Side-chain edits to a minibinder against a cyanobacterial HEAT repeat protein

A tryptophan stands out on the helical surface of the target, a HEAT repeat domain-containing protein from Cyanobacteriota. Phenylalanines accompany it, and several glutamates lie in the same site. The binder is a 65-residue minibinder. All structures and effects described here come from computation rather than experiment.

Target sequence: MSLLIQCLQQLILEENFKDPEIVKNQEYFLELALFVLTIGDFQQRWDIAKVFNRLGAIAISPLIEILEDEEAEEELRFFAVRILGDLKDESAIEPLVRLLKTSDSEELREIIGTVLGQIGTTAIASLTSLLATENTRLLAVRSLSYIRCQEIITPLLSVVQDLDVGVRGAAIEALSNFHDERIAPVLLNALDDVAATVRRYAVQGLGLRSNLRDKLDLTNRLQPRLYDFNLDVCCAAAGAISRMGDDAAARHLFQVLISPHTPMKLQIEVIRALSWLGTLSSLTYLRQALDQLSTPTLWQEIVTVLGRVQQPNLKSAAGEILLDILKIKHPAVEIASVKSAIALSLGQLGTTQAIEPLTALLADTDAPVRLHAIAALKNLAQ

Starting binder: GSSFDLEEFLNSEVWKKFKEQMLIYYPKYGDSPELYDAMMDYVDRNVSNPDAKEFMKRKIDKYLS

In silico complex, binder last:
């Protein structure tokens, strides 16, 4: 079996299928490939499936016959569907839709849906028709999402208020990658959806639209989602607001960070969001957070993200913050893990004014502090 | 010692679902590093038995090499 598959793969690669004599061999190769597909195990089927791409259109009718054979093994039908997807011929669309409607296998229906999306724009009309029926609606939305062209926008817009959370969420997620003017209003309305999954997708989608920040007041429209009941929505909001990049975004992130009710997981994400936002304002808020927060884990995170700043003017500001907290003996610097992170961060920033403070850390009682101070001094030397 | 029976596993719903998942992901990712990553993630998320997980990861390597 494996030798037959290898021989078929090599013979098909070497054959010129435009030669009339070779066309007769092509039909023989098709019969052998179908034989392997029919009787093979999963590995053999996986390996032979690629051969059908080289055979092309002559494979379509036999594969549709396998699809339509009620007595065929389920795995064989799965491979027929996969191979028809690789061939991308529109003649497979109607047989695939029929099988989708009649099959009890959720997995076969899912493979068919993905393959209809892989076939592309010629499947859009059939997939749009499947939106009308409740039991195919979610699958049709997912299938349309694979096509990723402007023609899917109108069909997907028709289901953004569907009663099914999965349908609404999938449609909102798919629409977020397009810049059609009809989409931003849908995302704004979805910020208040009863389902957390839909709210999260809306937040993420608006986060991709920083060019509309001022026109749609996105920084302020996203702000309430920092206090969402669902933690995943909150974390998505921190990311989306950081993409807005203005002073209001930094202020909103700081306010949720210092709120006494904010869970630690969200506080960590907000610290990262302030760093990623990447302005002097955001660094100033990170410095203020060291005084408002008293948790060693959060202090360490703040110090760590300051060391990852990339822009030269922000590197200088971050270095000055770290030197200042050492100079004033901020309570955070008495914690070995924070002190170690300060040393690492000063080295990463290239803060040459840190040489004397780092040299003092070579005498520290904590081994990680000494090791990071050594590494930082080495980095500053070159 | 004899807690993982390969013959029983190959007839299991877990193994059937793994094979089906490869066929579900293939049209999306193609023959690509993304398919490899998606299948590794699928196994990590959906398979708790360490021996089954190891076997399935070896199969991903074999099928996609």
């Amino acid at each position: 079996m494996s030798l037959l598959i290898q021989c078929l793969q090599q013979l098909i690669l070497e054959e010129n299928f435009k030669d009339p004599e070779i066309v007769k061999n092509q039909e023989y190769f098709l019969e052998l490939a179908l034989f392997v597909l029919t009787i093979g195990d999963f590995q053999q089927r996986w390996d032979i499936a690629k051969v059908f791409n080289r055979l092309g259109a002559i494979a379509i009718s036999p594969l549709i016959e396998i699809l339509e054979d009620e007595e065929a093994e389920e795995e064989l039908r799965f491979f027929a569907v996969r191979i028809l997807g690789d061939l991308k011929d529109e003649s497979a669309i109607e047989p695939l839709v029929r099988l989708l409607k009649t099959s009890d296998s959720e997995e076969l229906r899912e493979i068919i849906g993905t393959v209809l999306g892989q076939i592309g724009t010629t499947a859009i009309a059939s997939l749009t028709s499947l939106l009308a029926t409740e039991n195919t609606r979610l699958l049709a939305v997912r299938s349309l999402s694979y096509i990723r062209c402007q023609e899917i926008i109108t069909p997907l817009l028709s289901v953004v208020q569907d009663l099914d959370v999965g349908v609404r969420g999938a449609a909102i997620e798919a629409l977020s990658n397009f810049h059609d003017e009809r989409i931003a209003p849908v995302l704004l309305n979805a910020l208040d959806d009863v389902a957390a999954t839909v709210r999260r997708y809306a937040v993420q989608g608006l986060g991709l639209r920083s060019n509309l920040r001022d026109k749609l007041d996105l920084t302020n429209r996203l702000q309430p989602r920092l206090y969402d009941f669902n933690l995943d929505v909150c974390c998505a909001a921190a990311g989306a607001i950081s993409r807005m990049g203005d002073d209001a975004a930094a202020r909103h992130l700081f306010q949720v960070l210092i709120s006494p009710h904010t869970p630690m997981k969200l506080q960590i994400e907000v610290i990262r969001a302030l760093s990623w936002l990447g302005t002097l304002s955001s660094l100033t808020y990170l410095r203020q957070a060291l005084d408002q927060l008293s948790t060693p884990t959060l202090w360490q995170e703040i110090v760590t993200v300051l060391g990852r700043v990339q822009q030269p003017n922000l590197k200088s500001a971050a270095g000055e913050i770290l030197l200042d907290i050492l100079k004033i003996k901020h309570p955070a610097v008495e914690i070995a893990s924070v002190k170690s992170a300060i040393a690492l961060s000063l080295g990463q920033l290239g803060t040459t004014q840190a040489i004397e403070p780092l040299t003092a850390l070579l005498a520290d009682t904590d081994a990680p502090v000494r090791l990071h101070a050594i590494a930082a001094l080495k980095n500053l030397a070159q | 010692g004899s807690s993982f029976d390969l013959e029983e596993f190959l007839n299991s719903e877990v193994w059937k679902k793994f094979k089906e998942q490869m066929l579900i992901y293939y049209p999306k990712y193609g023959d690509s590093p993304e398919l490899y990553d998606a299948m590794m993630d699928y196994v990590d998320r959906n398979v708790s038995n360490p021996d089954a997980k190891e076997f399935m990861k070896r199969k991903i390597d074999k099928y996609l090499s």

The binder meets the target mainly through its second helix, where Met22, Leu23 and Tyr26 rest against that tryptophan, Trp46. Tyr63 and Leu64 reach it from the binder's fourth helix. Each round edits the running best and is compared with it.

Round 1 introduces p.Glu20Tyr, and predicted affinity increases. The binder's glutamate lay against target Phe78, close to the like charges of Glu74 and Glu107. Tyrosine keeps the packing and hydrogen bonds to Glu74. Relief of charge repulsion is a likely reason for the gain, and the edit is carried forward.

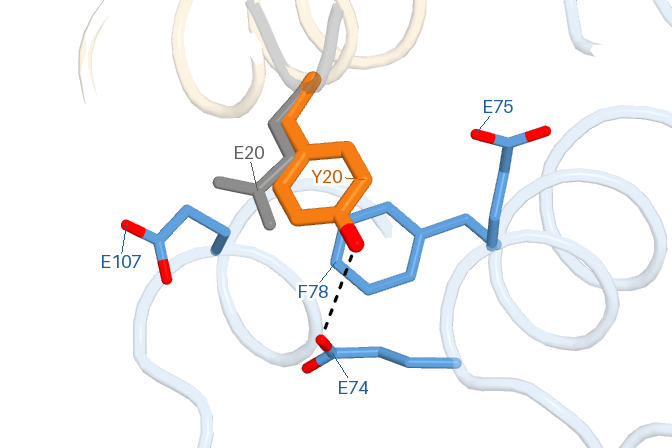
The p.Glu20Tyr edit beside Glu74, Glu75, Phe78 and Glu107, with the old side chain gray, the new one orange and target residues blue. The close-ups each come from a single predicted structure, whose polar contacts are dashed; the discussion ignores those that don't recur across predictions.

Round 2 pairs p.Leu23Tyr with p.Asp31Glu, and predicted affinity falls sharply. Binder Leu23 nestled among target Phe42, Trp46, Phe78, Phe79 and Arg82. Tyrosine gains Ile111 but loses Trp46 and Arg82, while the glutamate in the binder's loop preserves the salt bridge to target Lys50. A polar hydroxyl may suit this greasy pocket poorly, although the edits are not separated. Both are discarded.

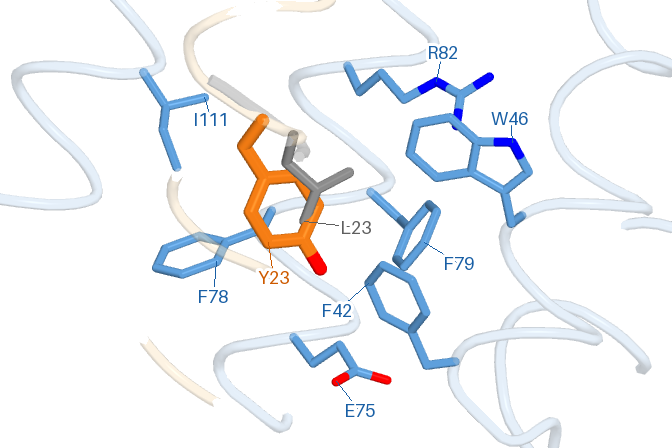
The p.Leu23Tyr edit among target Phe42, Trp46, Phe78, Phe79, Arg82 and Ile111.

With p.Gln21Arg and p.Ala52Glu, the round 3 design is expected to be a stronger binder. Gln21 had no lasting contact with the target, whereas arginine forms a salt bridge to its Glu110. Binder position 52, in the fourth helix, makes no stable contact before or after. The bridge is the more plausible cause, and both edits join the running best.

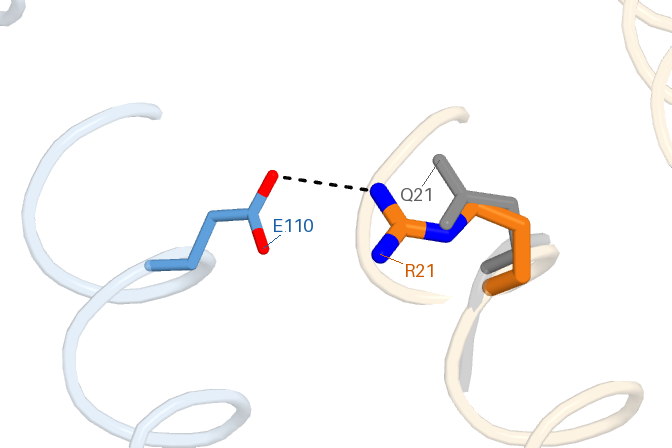
The p.Gln21Arg edit with target Glu110.

In round 4, p.Leu23Thr and p.Ile24Trp bring a large decrease in predicted affinity. The small, polar threonine reaches only target Phe78 and Ile111, probably leaving the pocket underfilled. Tryptophan touches target Glu107, Glu110 and Ile111 as isoleucine did, but the binder's Arg21 loses its salt bridge. Either edit could contribute, and neither is kept.

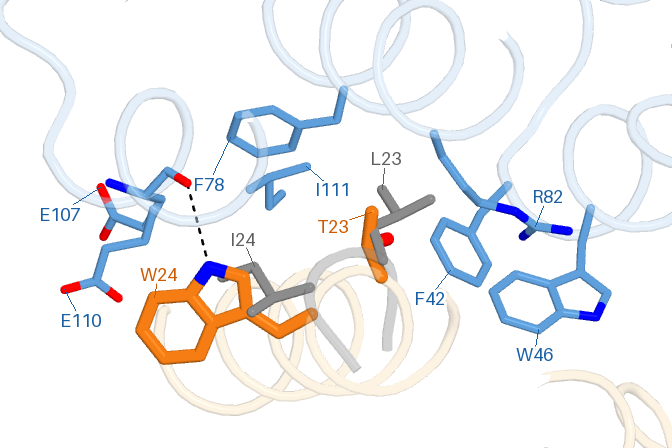
The p.Leu23Thr and p.Ile24Trp edits near target Phe42, Trp46, Phe78, Glu110 and Ile111.

Round 5 tests p.Arg21Lys alone, and predicted affinity decreases. Lysine has the same charge but fails to hold the bridge to target Glu110, and binder Met22 loses contact with target Phe42. Arginine's longer reach and broad guanidinium group seem to matter, which supports its role in round 3. Arg21 stays.

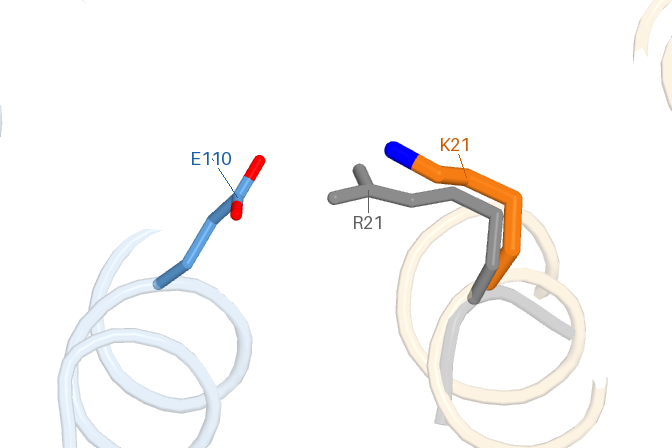
The p.Arg21Lys edit with target Glu110.

After p.Ile24Leu in round 6, predicted affinity is essentially unchanged. Leucine still lies against target Glu110 and Ile111, though no longer Glu107, and binder Tyr20 switches its hydrogen bond from target Glu74 to Glu110. Either aliphatic side chain appears adequate here, and the running best retains isoleucine.

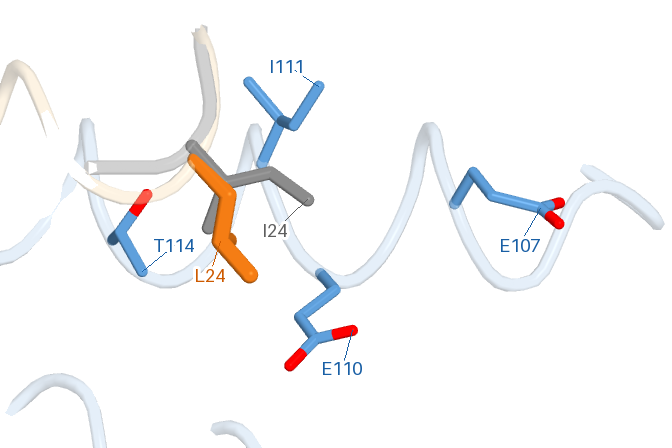
The p.Ile24Leu edit beside target Glu107, Glu110, Ile111 and Thr114.

Round 7 combines p.Phe4Ile, p.Leu23Phe and p.Pro27Ala, and predicted affinity holds about level. Binder position 4, in a loop, has no persistent target contact either way. Phe23 trades target Trp46 for Ile111 but, unlike the earlier tyrosine, keeps Arg82. Ala27 retains target Thr114 and gives up Val115. The pocket seems to accept a nonpolar ring, although opposing effects could cancel. None of the edits is adopted.

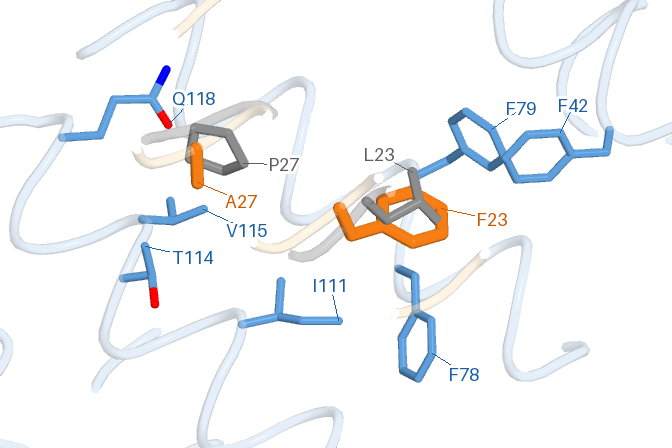
The p.Leu23Phe and p.Pro27Ala edits near target Phe42, Phe78, Phe79, Ile111, Thr114 and Val115.

The round 8 edit, p.Leu23Ala, gives what is expected to be a much weaker binder. Of the target pocket that leucine filled, alanine touches only Phe78. As the sole edit, it is the clearest evidence that this position needs hydrophobic bulk, and leucine remains.

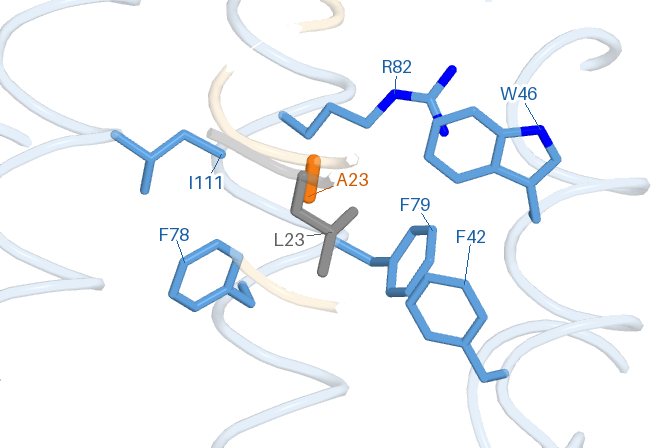
The p.Leu23Ala edit among target Phe42, Trp46, Phe78, Phe79 and Arg82.

Round 9 makes p.Pro27Ile and p.Tyr63Lys, and predicted affinity falls steeply. Ile27 adds target Arg82 and Ile111 to proline's contacts and forms a backbone hydrogen bond with Gln118. Lys63 hydrogen bonds to target Gln43 and touches Trp46, but forfeits tyrosine's packing on Phe42 and its backbone hydrogen bond with Trp46. Since position 27 gains contacts, loss of the aromatic ring is the likelier cause. The pair is dropped.

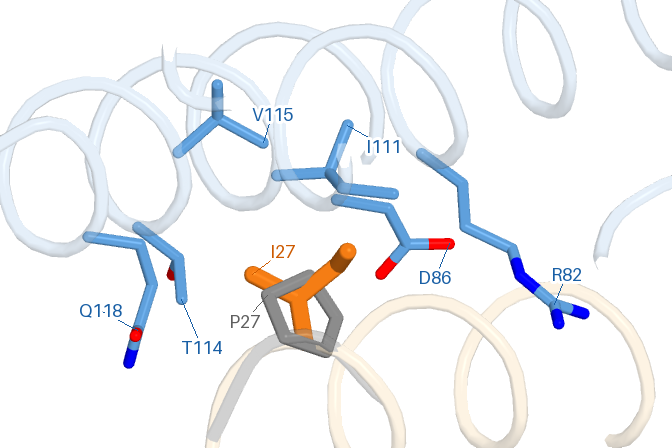
The p.Pro27Ile edit beside target Arg82, Ile111, Thr114, Val115 and Gln118.

For p.Tyr20Ile, p.Arg21Leu and p.Ile24Phe in round 10, predicted affinity decreases greatly. Ile20 cannot hydrogen bond to target Glu74, and Leu21 cannot pair with Glu110. Phe24 still touches target Glu110 and Ile111, but binder Leu23 slips from Trp46 and Arg82. Nonpolar groups probably make poor partners for this acidic patch, though no single edit can be blamed. The running best stands.

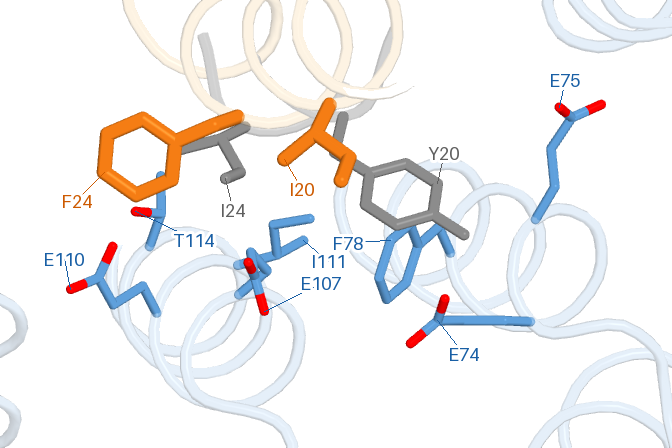
The p.Tyr20Ile and p.Ile24Phe edits near target Glu74, Phe78, Glu107, Glu110 and Ile111.

Round 11 joins p.Pro27Tyr to p.Tyr63Glu, and the design is expected to be a far weaker binder. The complex cannot be placed reliably, so contacts cannot explain the result. Tyrosine may be too large for proline's place against target Thr114 and Val115, and the ring at binder position 63 is again missing. Both edits are rejected.

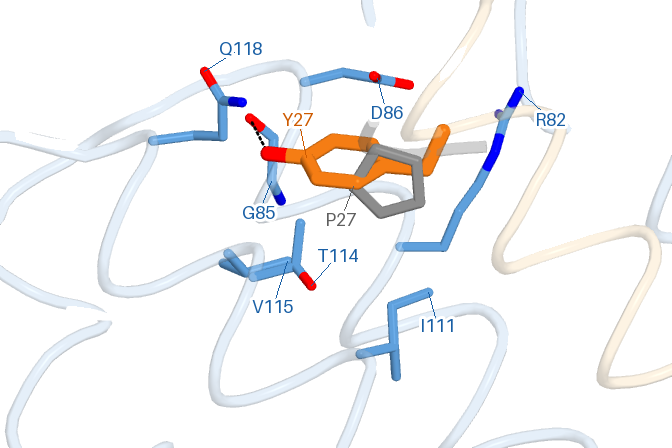
The p.Pro27Tyr edit near target Arg82, Asp86, Thr114, Val115 and Gln118.

With p.Asp31Leu in round 12, predicted affinity falls a long way. The aspartate formed a salt bridge to target Lys50, whereas leucine only grazes Trp46. The binder shifts, and its Leu23 loses target Arg82. This suggests that the charge pair in the loop helps hold the binder in position, and Asp31 is retained.

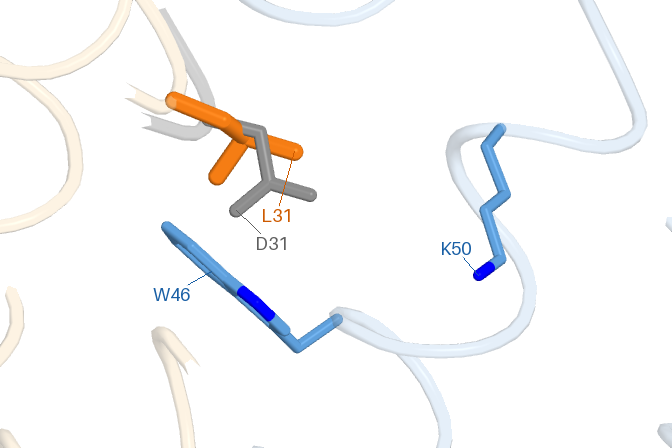
The p.Asp31Leu edit with target Trp46 and Lys50.

Round 13 brings together p.Tyr20Gln, p.Pro27Val and p.Val47Ile, and predicted affinity rises. Gln20 remains uncharged, keeps the hydrogen bond to target Glu74 and lies against Phe78 and Glu107. Val27 extends proline's contacts to target Arg82 and Ile111 and makes a backbone hydrogen bond with Gln118. Binder position 47, in a loop, has no lasting target contact in either form. Valine's contacts match those of isoleucine in round 9, which points further to Lys63 as the problem there. The fuller packing may explain the gain, but it is not isolated, and all three edits are carried forward.

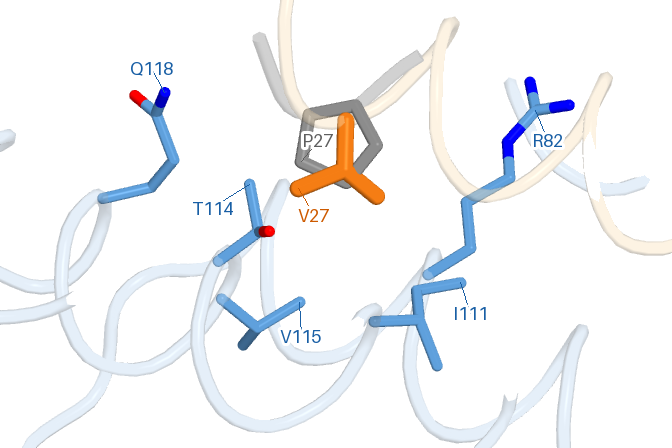
The p.Pro27Val edit beside target Arg82, Ile111, Thr114, Val115 and Gln118.

In round 14, p.Lys17Arg and p.Leu23Ile leave predicted affinity about the same. Arg17 maintains the salt bridge to target Glu107. Ile23, like the earlier phenylalanine, exchanges target Trp46 for Ile111 while keeping Arg82 and the phenylalanines, so touching Trp46 from this position appears dispensable. Neither edit is taken up.

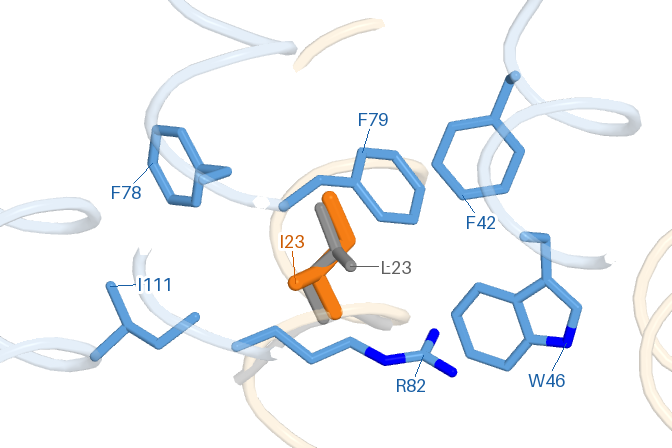
The p.Leu23Ile edit among target Phe42, Trp46, Phe78, Phe79, Arg82 and Ile111.

Round 15 applies p.Lys16Phe, p.Lys17Leu and p.Lys62Gln, and predicted affinity decreases. Phe16 and Leu17 merely rest against target Glu74 and Glu107, where the lysines formed salt bridges. Gln62 turns a glancing contact with target Gln43 into a hydrogen bond, which probably cannot offset the lost charge pairs. The edits are set aside.

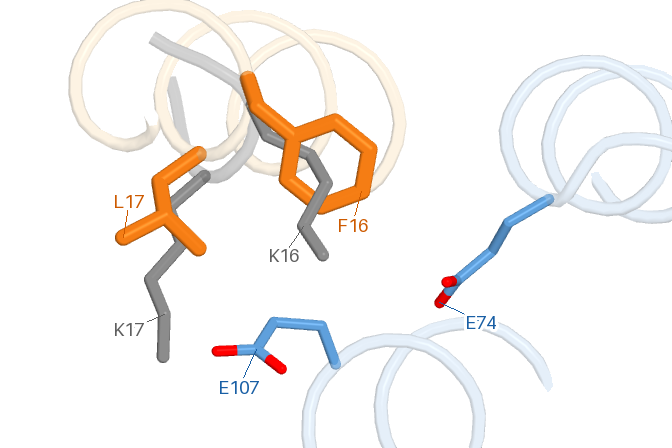
The p.Lys16Phe and p.Lys17Leu edits with target Glu74 and Glu107.

The best design overall is that of round 13, which differs from the start by p.Glu20Gln, p.Gln21Arg, p.Pro27Val, p.Val47Ile and p.Ala52Glu. It is expected to be a much stronger binder than the starting design, and its interface is modelled with confidence.

Final binder: GSSFDLEEFLNSEVWKKFKQRMLIYYVKYGDSPELYDAMMDYVDRNISNPDEKEFMKRKIDKYLS

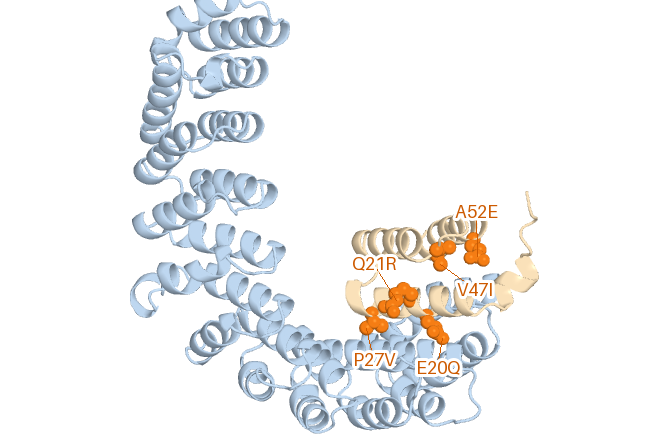
The whole final complex, with the target pale blue, the binder pale orange and side chains that differ from the start as orange spheres.

The predictions favor a binder with a hydrophobic center and complementary charges around it. Binder position 23 needs a sizeable nonpolar side chain, such as leucine, isoleucine or phenylalanine, to fill the target pocket at Phe42, Phe78, Phe79 and Arg82. Isoleucine or leucine suits position 24, and valine at 27 fits against target Thr114 and Val115. Met22, Tyr26, Tyr63 and Leu64 cover the target's Trp46 region, although only Tyr63 is tested among them, and never alone.

Around this center, the predictions favor positive charges at binder positions 16 and 17 for target Glu74 and Glu107, arginine at 21 for Glu110, a neutral hydrogen-bonding residue at 20, and aspartate at 31 for Lys50. They argue against a negative charge at 20, small or polar residues at 23, charged replacements for Tyr63, and hydrophobic side chains in place of salt bridges.